The target is a VOC family protein from Streptomyces.

Target sequence: MSALDFYAHVATRGDALGAGLGADPDAWEAVLGAQCLDVPGGGLLRRDYGLVEINFSVGQPGRQGRMACFGFGVKIQPLLYVPSADMVPPALTQKHGDFATRVRFGELQAAILALGHTIELDTDNTSRDTDCYRVSDSAARIHVITDPDPYGSGAPDPDGHQVGDVWSIDL

Starting nanobody (VHH), numbered sequentially along the chain: QVQLVESGGGLVQPRGSLRLSCAASGFTPSINYMSWYRQAPGKEREMVSTITISGGRTNYSDSVKGRFTISRDNAKNTVYLHMNSLKPEDTAVYYCNAGSPFPGPWGQGTQVTVSS

Here is the predicted structure of the unmutated complex.
Amino acid sequence: MSALDFYAHVATRGDALGAGLGADPDAWEAVLGAQCLDVPGGGLLRRDYGLVEINFSVGQPGRQGRMACFGFGVKIQPLLYVPSADMVPPALTQKHGDFATRVRFGELQAAILALGHTIELDTDNTSRDTDCYRVSDSAARIHVITDPDPYGSGAPDPDGHQVGDVWSIDL
Amino acid sequence: QVQLVESGGGLVQPRGSLRLSCAASGFTPSINYMSWYRQAPGKEREMVSTITISGGRTNYSDSVKGRFTISRDNAKNTVYLHMNSLKPEDTAVYYCNAGSPFPGPWGQGTQVTVSS
């Protein structure tokens, strides 16, 4: 299984190794491991595994007093400047192999289409520097870079961004 | 490098209102989640509210639920914290943070002081 297969799975199925929305912190730890940075506060918890960042809260409907994932993201862009060994949890490299520093939207789109899903522009969630796409039968959003000169200087971006790079996949 | 810049703090009376802004300067990444945190003197920094960029899901700490509202402006990559019914216990430096891809330290924040 490749890293591209992982990204397409998240985009279409909404989970990382079987953990997704509604999963508690122990379920996420079981699939990604214990090596993470947690930032707690007031019934909220952000857990950062590098490539994967998870947000938990108490007070979800039907989950009185229990902490559950209400969103998570796959943060692809930092692979351009942070070594993959520092960004990618070992559980993901063990299953999916090497994670390239760059993911092109055309490649991800083709993989998603091959899984039988469609993609369309989500105009409500565009930003100045990215387009947002939604995937059929999925809560996922894909953010794709649209501005090659983010500083407006006329010089190449020092982090090496290119139009068409996948920035993130967010649930 | 991207900076998140907090603004809108100040001195207010109890039961007053403020609106905090969190704006990106420089390259504006697709921000997975935007969160407001606060830190009172002598206390640990705590998460106050979070919003997903996609789908508009929001959550709040129990201490601010019903009084604070987080919102976003899609065109400006700006997130707001609307604070109503302010109490002296809300006095803190307020920070915004998007988590990744911002591996750097916290910004300077914006001071909110609710007079007692």

Every structure and every effect on binding described here was predicted by computer, not measured.

## Trial 1: I53L

I53L in CDR2 left computed binding about the same. Isoleucine only grazed target N125, as did leucine, so the change in branching probably had little to act on. Elsewhere, binder Y33 lost its packing on target F72, and binder S100 its hydrogen bond to target K75. The starting design was kept.

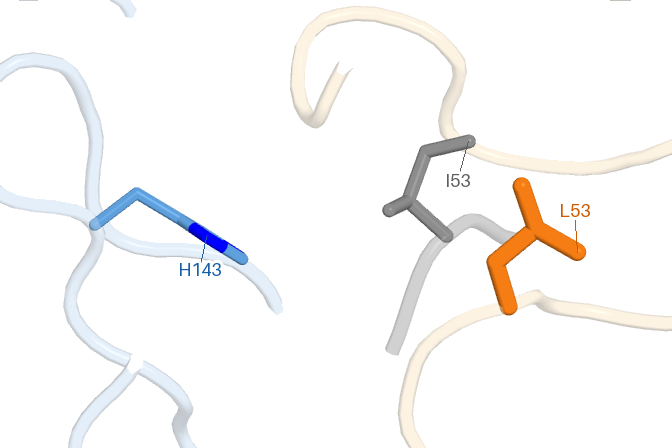
I53L near target H143, with the old side chain gray, the new one orange and target residues blue. Throughout, dashed lines are the polar contacts of just the one model drawn; some don't hold up in repeat predictions, and the text doesn't count them.

## Trial 2: S30E, Y33D, N97F

S30E and Y33D in CDR1, with N97F in CDR3, were predicted to diminish binding, and the variant had no reliable pose. S30 had packed on target H143 and W167, Y33 had covered target N55, G71 and F72, and N97 had only brushed target R46. Replacing a packed ring with a short, charged side chain was a plausible cause, but the three effects could not be separated. None was kept.

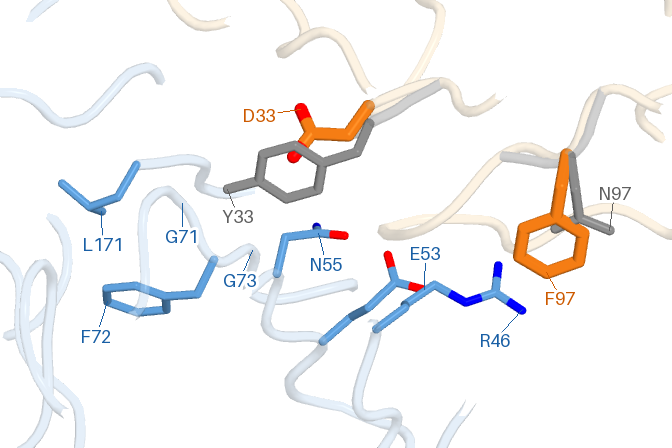
Y33D and N97F laid onto the earlier pose, near target R46, N55, G71 and F72.

## Trial 3: S54E, S100D, P101V

Computed binding went up with S54E in CDR2 plus S100D and P101V in CDR3. S54 had packed on target R141 and hydrogen-bonded to H143, whereas glutamate only skimmed target N125 and R141. Position 100 traded a hydrogen bond to target K75 for a backbone hydrogen bond to Q77. Neither residue at 101 held a steady contact.

Elsewhere, binder Q1 gained packing on target Y81, binder F102 settled against target L37, and binder M47 formed a backbone hydrogen bond with target P40. The gain may have come from a shifted fit, and no single mutation could be credited. All three were carried forward.

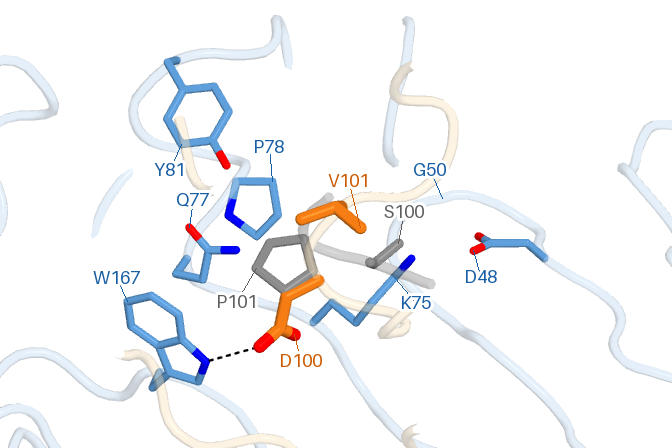
S100D and P101V near target K75, Q77, Y81 and W167.

## Trial 4: E54F, D100S, F102A

Combining E54F, D100S and F102A sent computed binding sharply down, and no dependable pose emerged. Position 54 placed a bulky, nonpolar ring near target N125 and R141. Position 100, whose backbone had bonded to target Q77, returned to serine. Alanine at 102 removed the ring that had packed on target L37 and D48. Any of these could have contributed, and all were dropped.

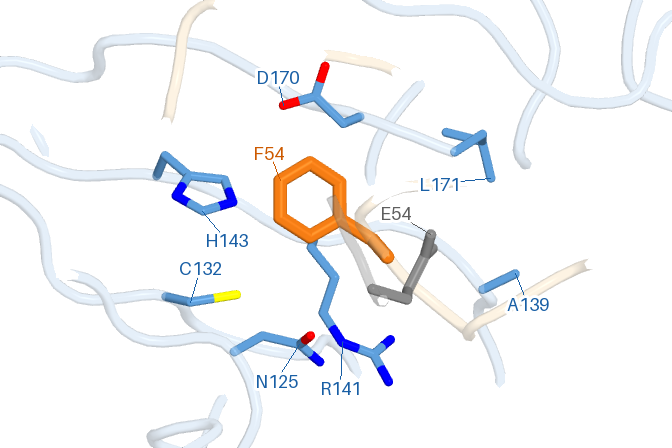
E54F near target N125, R141, H143 and D170.

## Trial 5: P29I

On its own, P29I in CDR1 was predicted to diminish binding greatly. Proline had packed on target W167, and the isoleucine variant could not be placed with confidence. Since isoleucine is also nonpolar, the likely loss was proline's compact ring or its restraint on the loop backbone. P29 stayed.

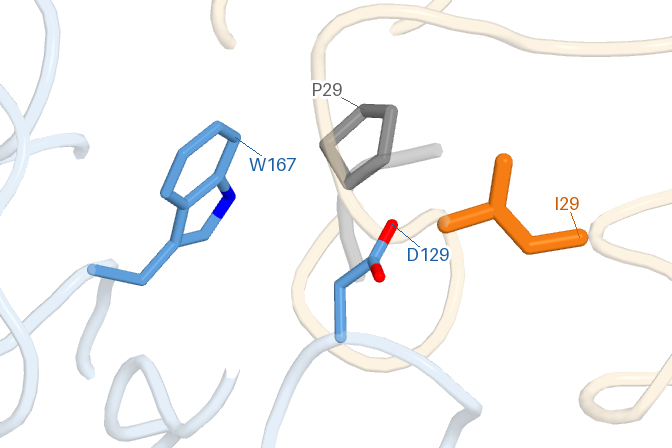
P29I laid onto the earlier pose, beside target D129 and W167.

## Trial 6: G55L

Computed binding went down with G55L in CDR2. Neither residue made steady contact with the target, but binder P29 lost its packing on target W167. Glycine allows backbone angles that leucine disfavors, so an indirect change in loop shape was possible, though the contacts did not establish it. Glycine was retained.

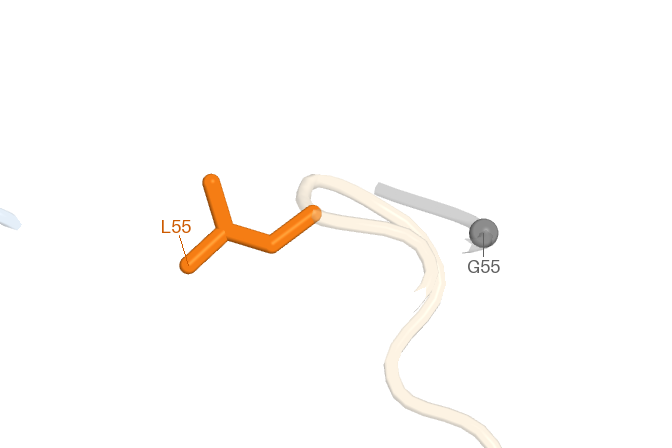
G55L, with the old binder laid onto the new pose and no target residue close enough to draw.

## Trial 7: F102Y

F102Y in CDR3 made no real difference to computed binding. Phenylalanine had packed on target L37 and D48, while tyrosine packed on target V82 and hydrogen-bonded to the backbone of D86. Binder E54 also gained a hydrogen bond to target H143. The new contacts apparently just offset the old ones, and the mutation was not adopted.

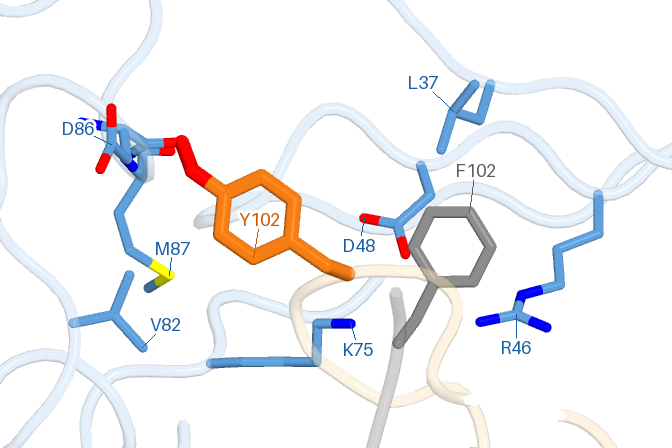
F102Y among target L37, D48, V82 and D86.

## Trial 8: Y33F

Y33F was predicted to boost binding. In the best design so far, tyrosine had packed on target N55 and G71. Phenylalanine kept both and reached target F72 as well. Without the hydroxyl, the ring may have sat more closely against this strand surface, where glycine leaves room for a flat side chain. F33 was carried forward.

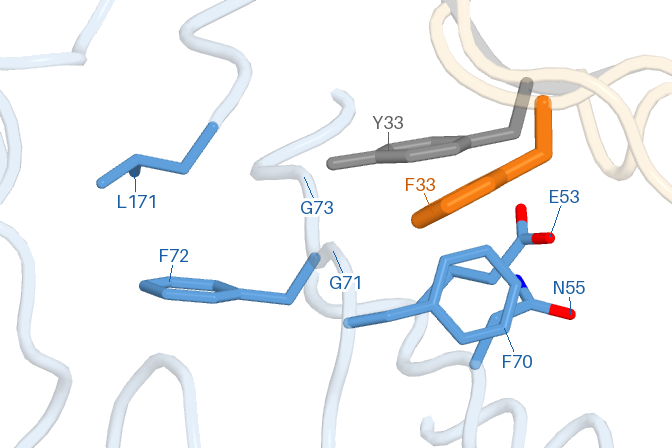
Y33F against target N55, G71 and F72.

## Trial 9: S30G

With S30G, computed binding held roughly steady. Serine had hydrogen-bonded to target T130, packed on H143 and made a backbone hydrogen bond to W167. Glycine had only glancing contact with these and nearby target residues. The serine's interactions therefore seemed to add little net benefit, perhaps because water could satisfy the same polar groups. S30 remained.

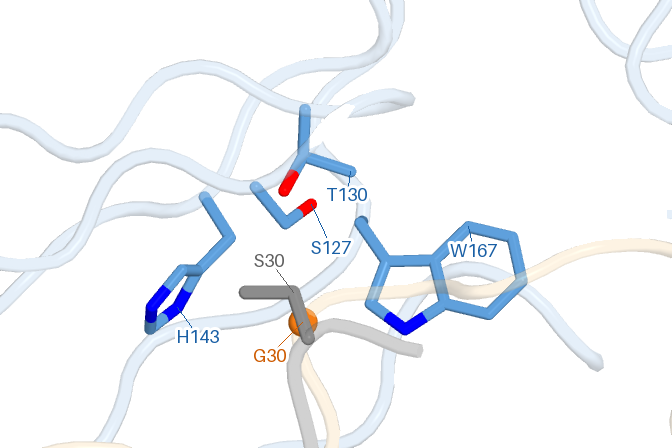
S30G near target S127, T130, H143 and W167.

## Trial 10: F33Y, M34I, E54F

Together, F33Y, M34I and E54F were predicted to diminish binding severely, leaving no trustworthy pose. F33 had packed on target N55, G71 and F72, while M34 had no steady target contact. E54 had packed on target R141 and hydrogen-bonded to H143, despite lying near the like charge of target D170.

E54F also appeared in trial 4, which suggested that a large nonpolar ring suited this polar patch poorly. It was not tested alone, however, and M34I could have disturbed the nanobody's core. The set was discarded.

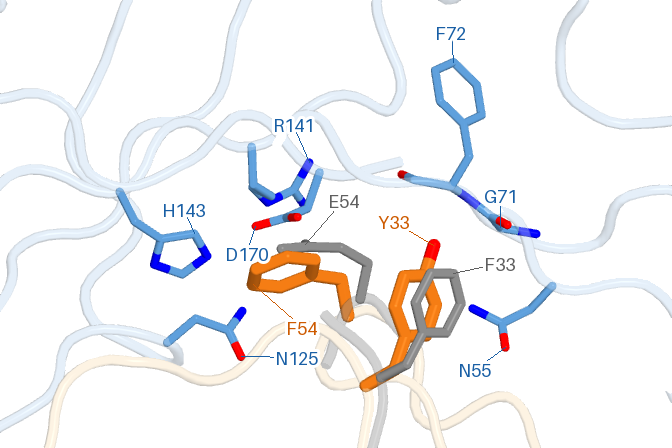
F33Y and E54F near target N55, G71, F72, R141 and H143.

## Trial 11: F27G

F27G in CDR1 left computed binding essentially unchanged. The ring had packed on target D129, P150 and W167, whereas glycine made a backbone-to-backbone hydrogen bond with target Y151. That bond may have compensated, or the ring may have mattered less than its contacts implied. The best design so far kept F27.

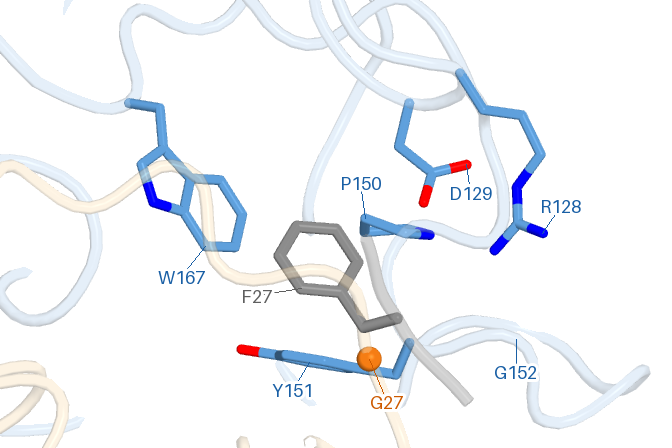
F27G beside target D129, P150, Y151 and W167.

## Trial 12: F33L

F33L brought computed binding down. Leucine still packed on target N55 but lost G71 and F72, and new packing of binder M47 on target L45 did not make up the difference. Being nonpolar was apparently not enough here, as the surface seemed to need the breadth of an aromatic ring. F33 stayed.

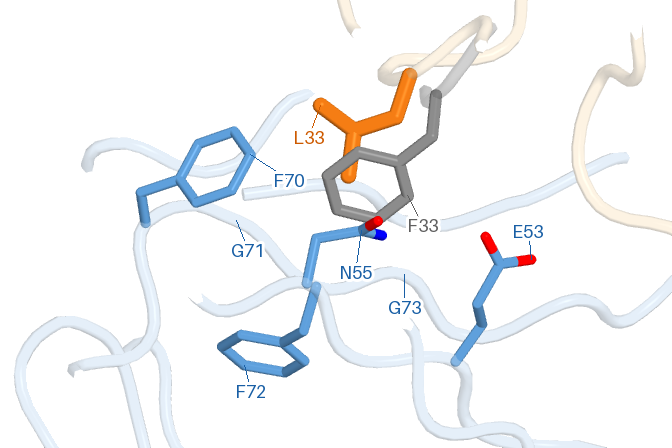
F33L facing target N55, G71 and F72.

## Trial 13: N59H

Computed binding went up with N59H in CDR2. Histidine preserved asparagine's hydrogen bond to target S57 and its packing on S57 and F70, but no longer packed on target L44. A polar ring plausibly suited a site with a hydroxyl next to an aromatic side chain.

The benefit may also have been indirect. Binder T28 gained a hydrogen bond to target D129, and binder S30 gained backbone-mediated bonds to target N125 and T130, although binder S61 lost its packing on target G42. H59 was carried forward.

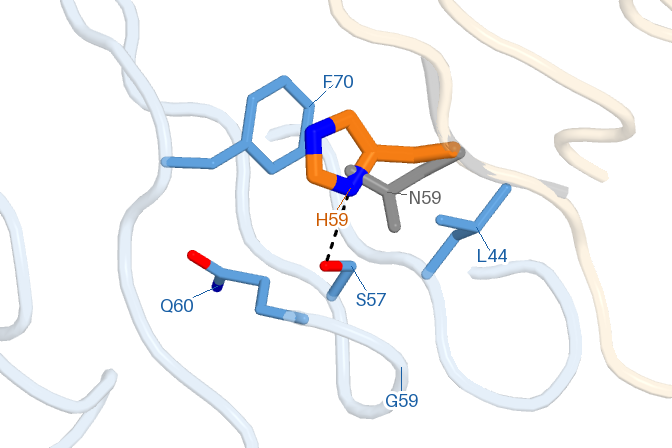
N59H near target L44, S57 and F70.

## Trial 14: F33Y

Restoring the hydroxyl with F33Y had little effect on computed binding. Phenylalanine had packed on target N55, F70, G71 and F72, while tyrosine only lightly touched N55, F72 and G73. Binder E54 meanwhile gained a salt bridge with target R141, which may have compensated. The advantage of phenylalanine in trial 8 thus seemed to depend on context. F33 was retained.

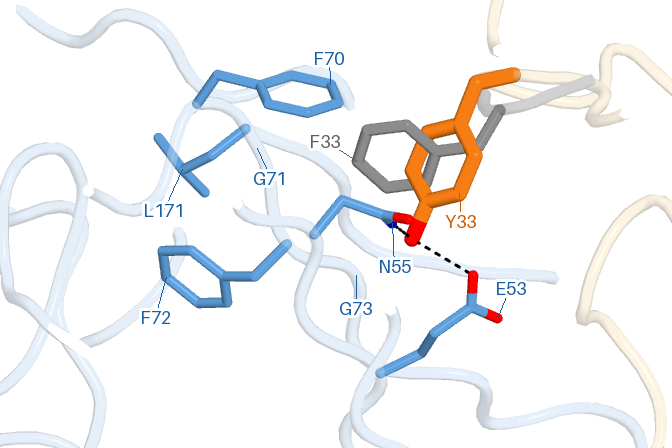
F33Y near target N55, F70, G71, F72 and G73.

## Trial 15: F102L

Computed binding stayed about level with F102L. Leucine kept the packing on target L37 and D48 but gave up G50 and M87, suggesting that those extra contacts contributed little and that a ring was optional here. The mutation was not adopted.

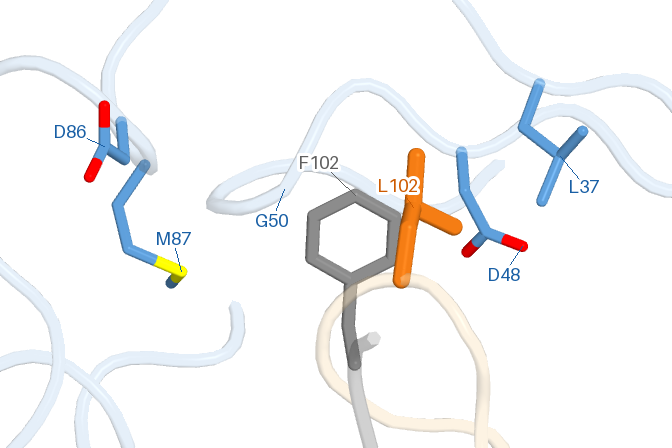
F102L near target L37, D48, G50 and M87.

## What the predictions favored

The best design overall came from trial 13 and carried Y33F, S54E, N59H, S100D and P101V. Its modelled interface was confident, and its computed binding was far above that of the starting design.

Final sequence: QVQLVESGGGLVQPRGSLRLSCAASGFTPSINFMSWYRQAPGKEREMVSTITIEGGRTHYSDSVKGRFTISRDNAKNTVYLHMNSLKPEDTAVYYCNAGDVFPGPWGQGTQVTVSS

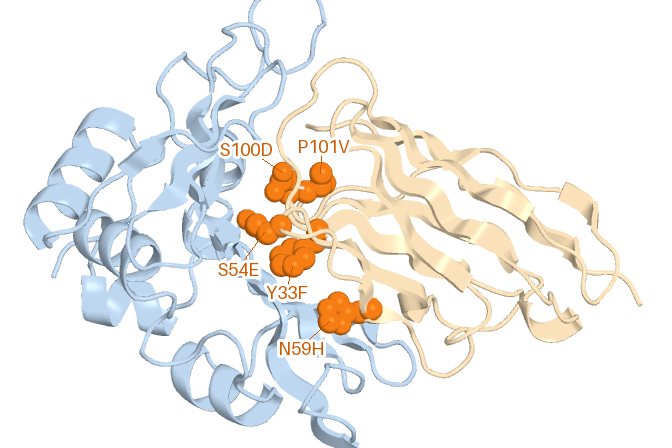
The final complex, with the target pale blue, the binder pale orange and side chains that differ from the start as orange spheres.

The predictions favored three binder side chains most clearly: proline at 29 against target W167, an aromatic ring at 33 over target N55 and F70 to F72, and histidine at 59 beside target S57 and F70. At 33, phenylalanine matched or exceeded tyrosine. Binder T50 and T52 also packed on target F70, and framework Y37 and M47 covered the target stretch from V39 to R46, though these positions were never varied.

E54, D100 and V101 were favored as a group, with a polar residue at 54 the safer choice near target R141 and H143. Position 102 accepted phenylalanine, tyrosine or leucine, all sizeable and largely nonpolar. Positions 27 and 30 each tolerated glycine, and 53 tolerated leucine.

The predictions argued against isoleucine at 29, leucine at 33 and replacing G55 with leucine. Aspartate at 33, phenylalanine at 54 and alanine at 102 also looked best avoided, though that evidence came only from combined mutations.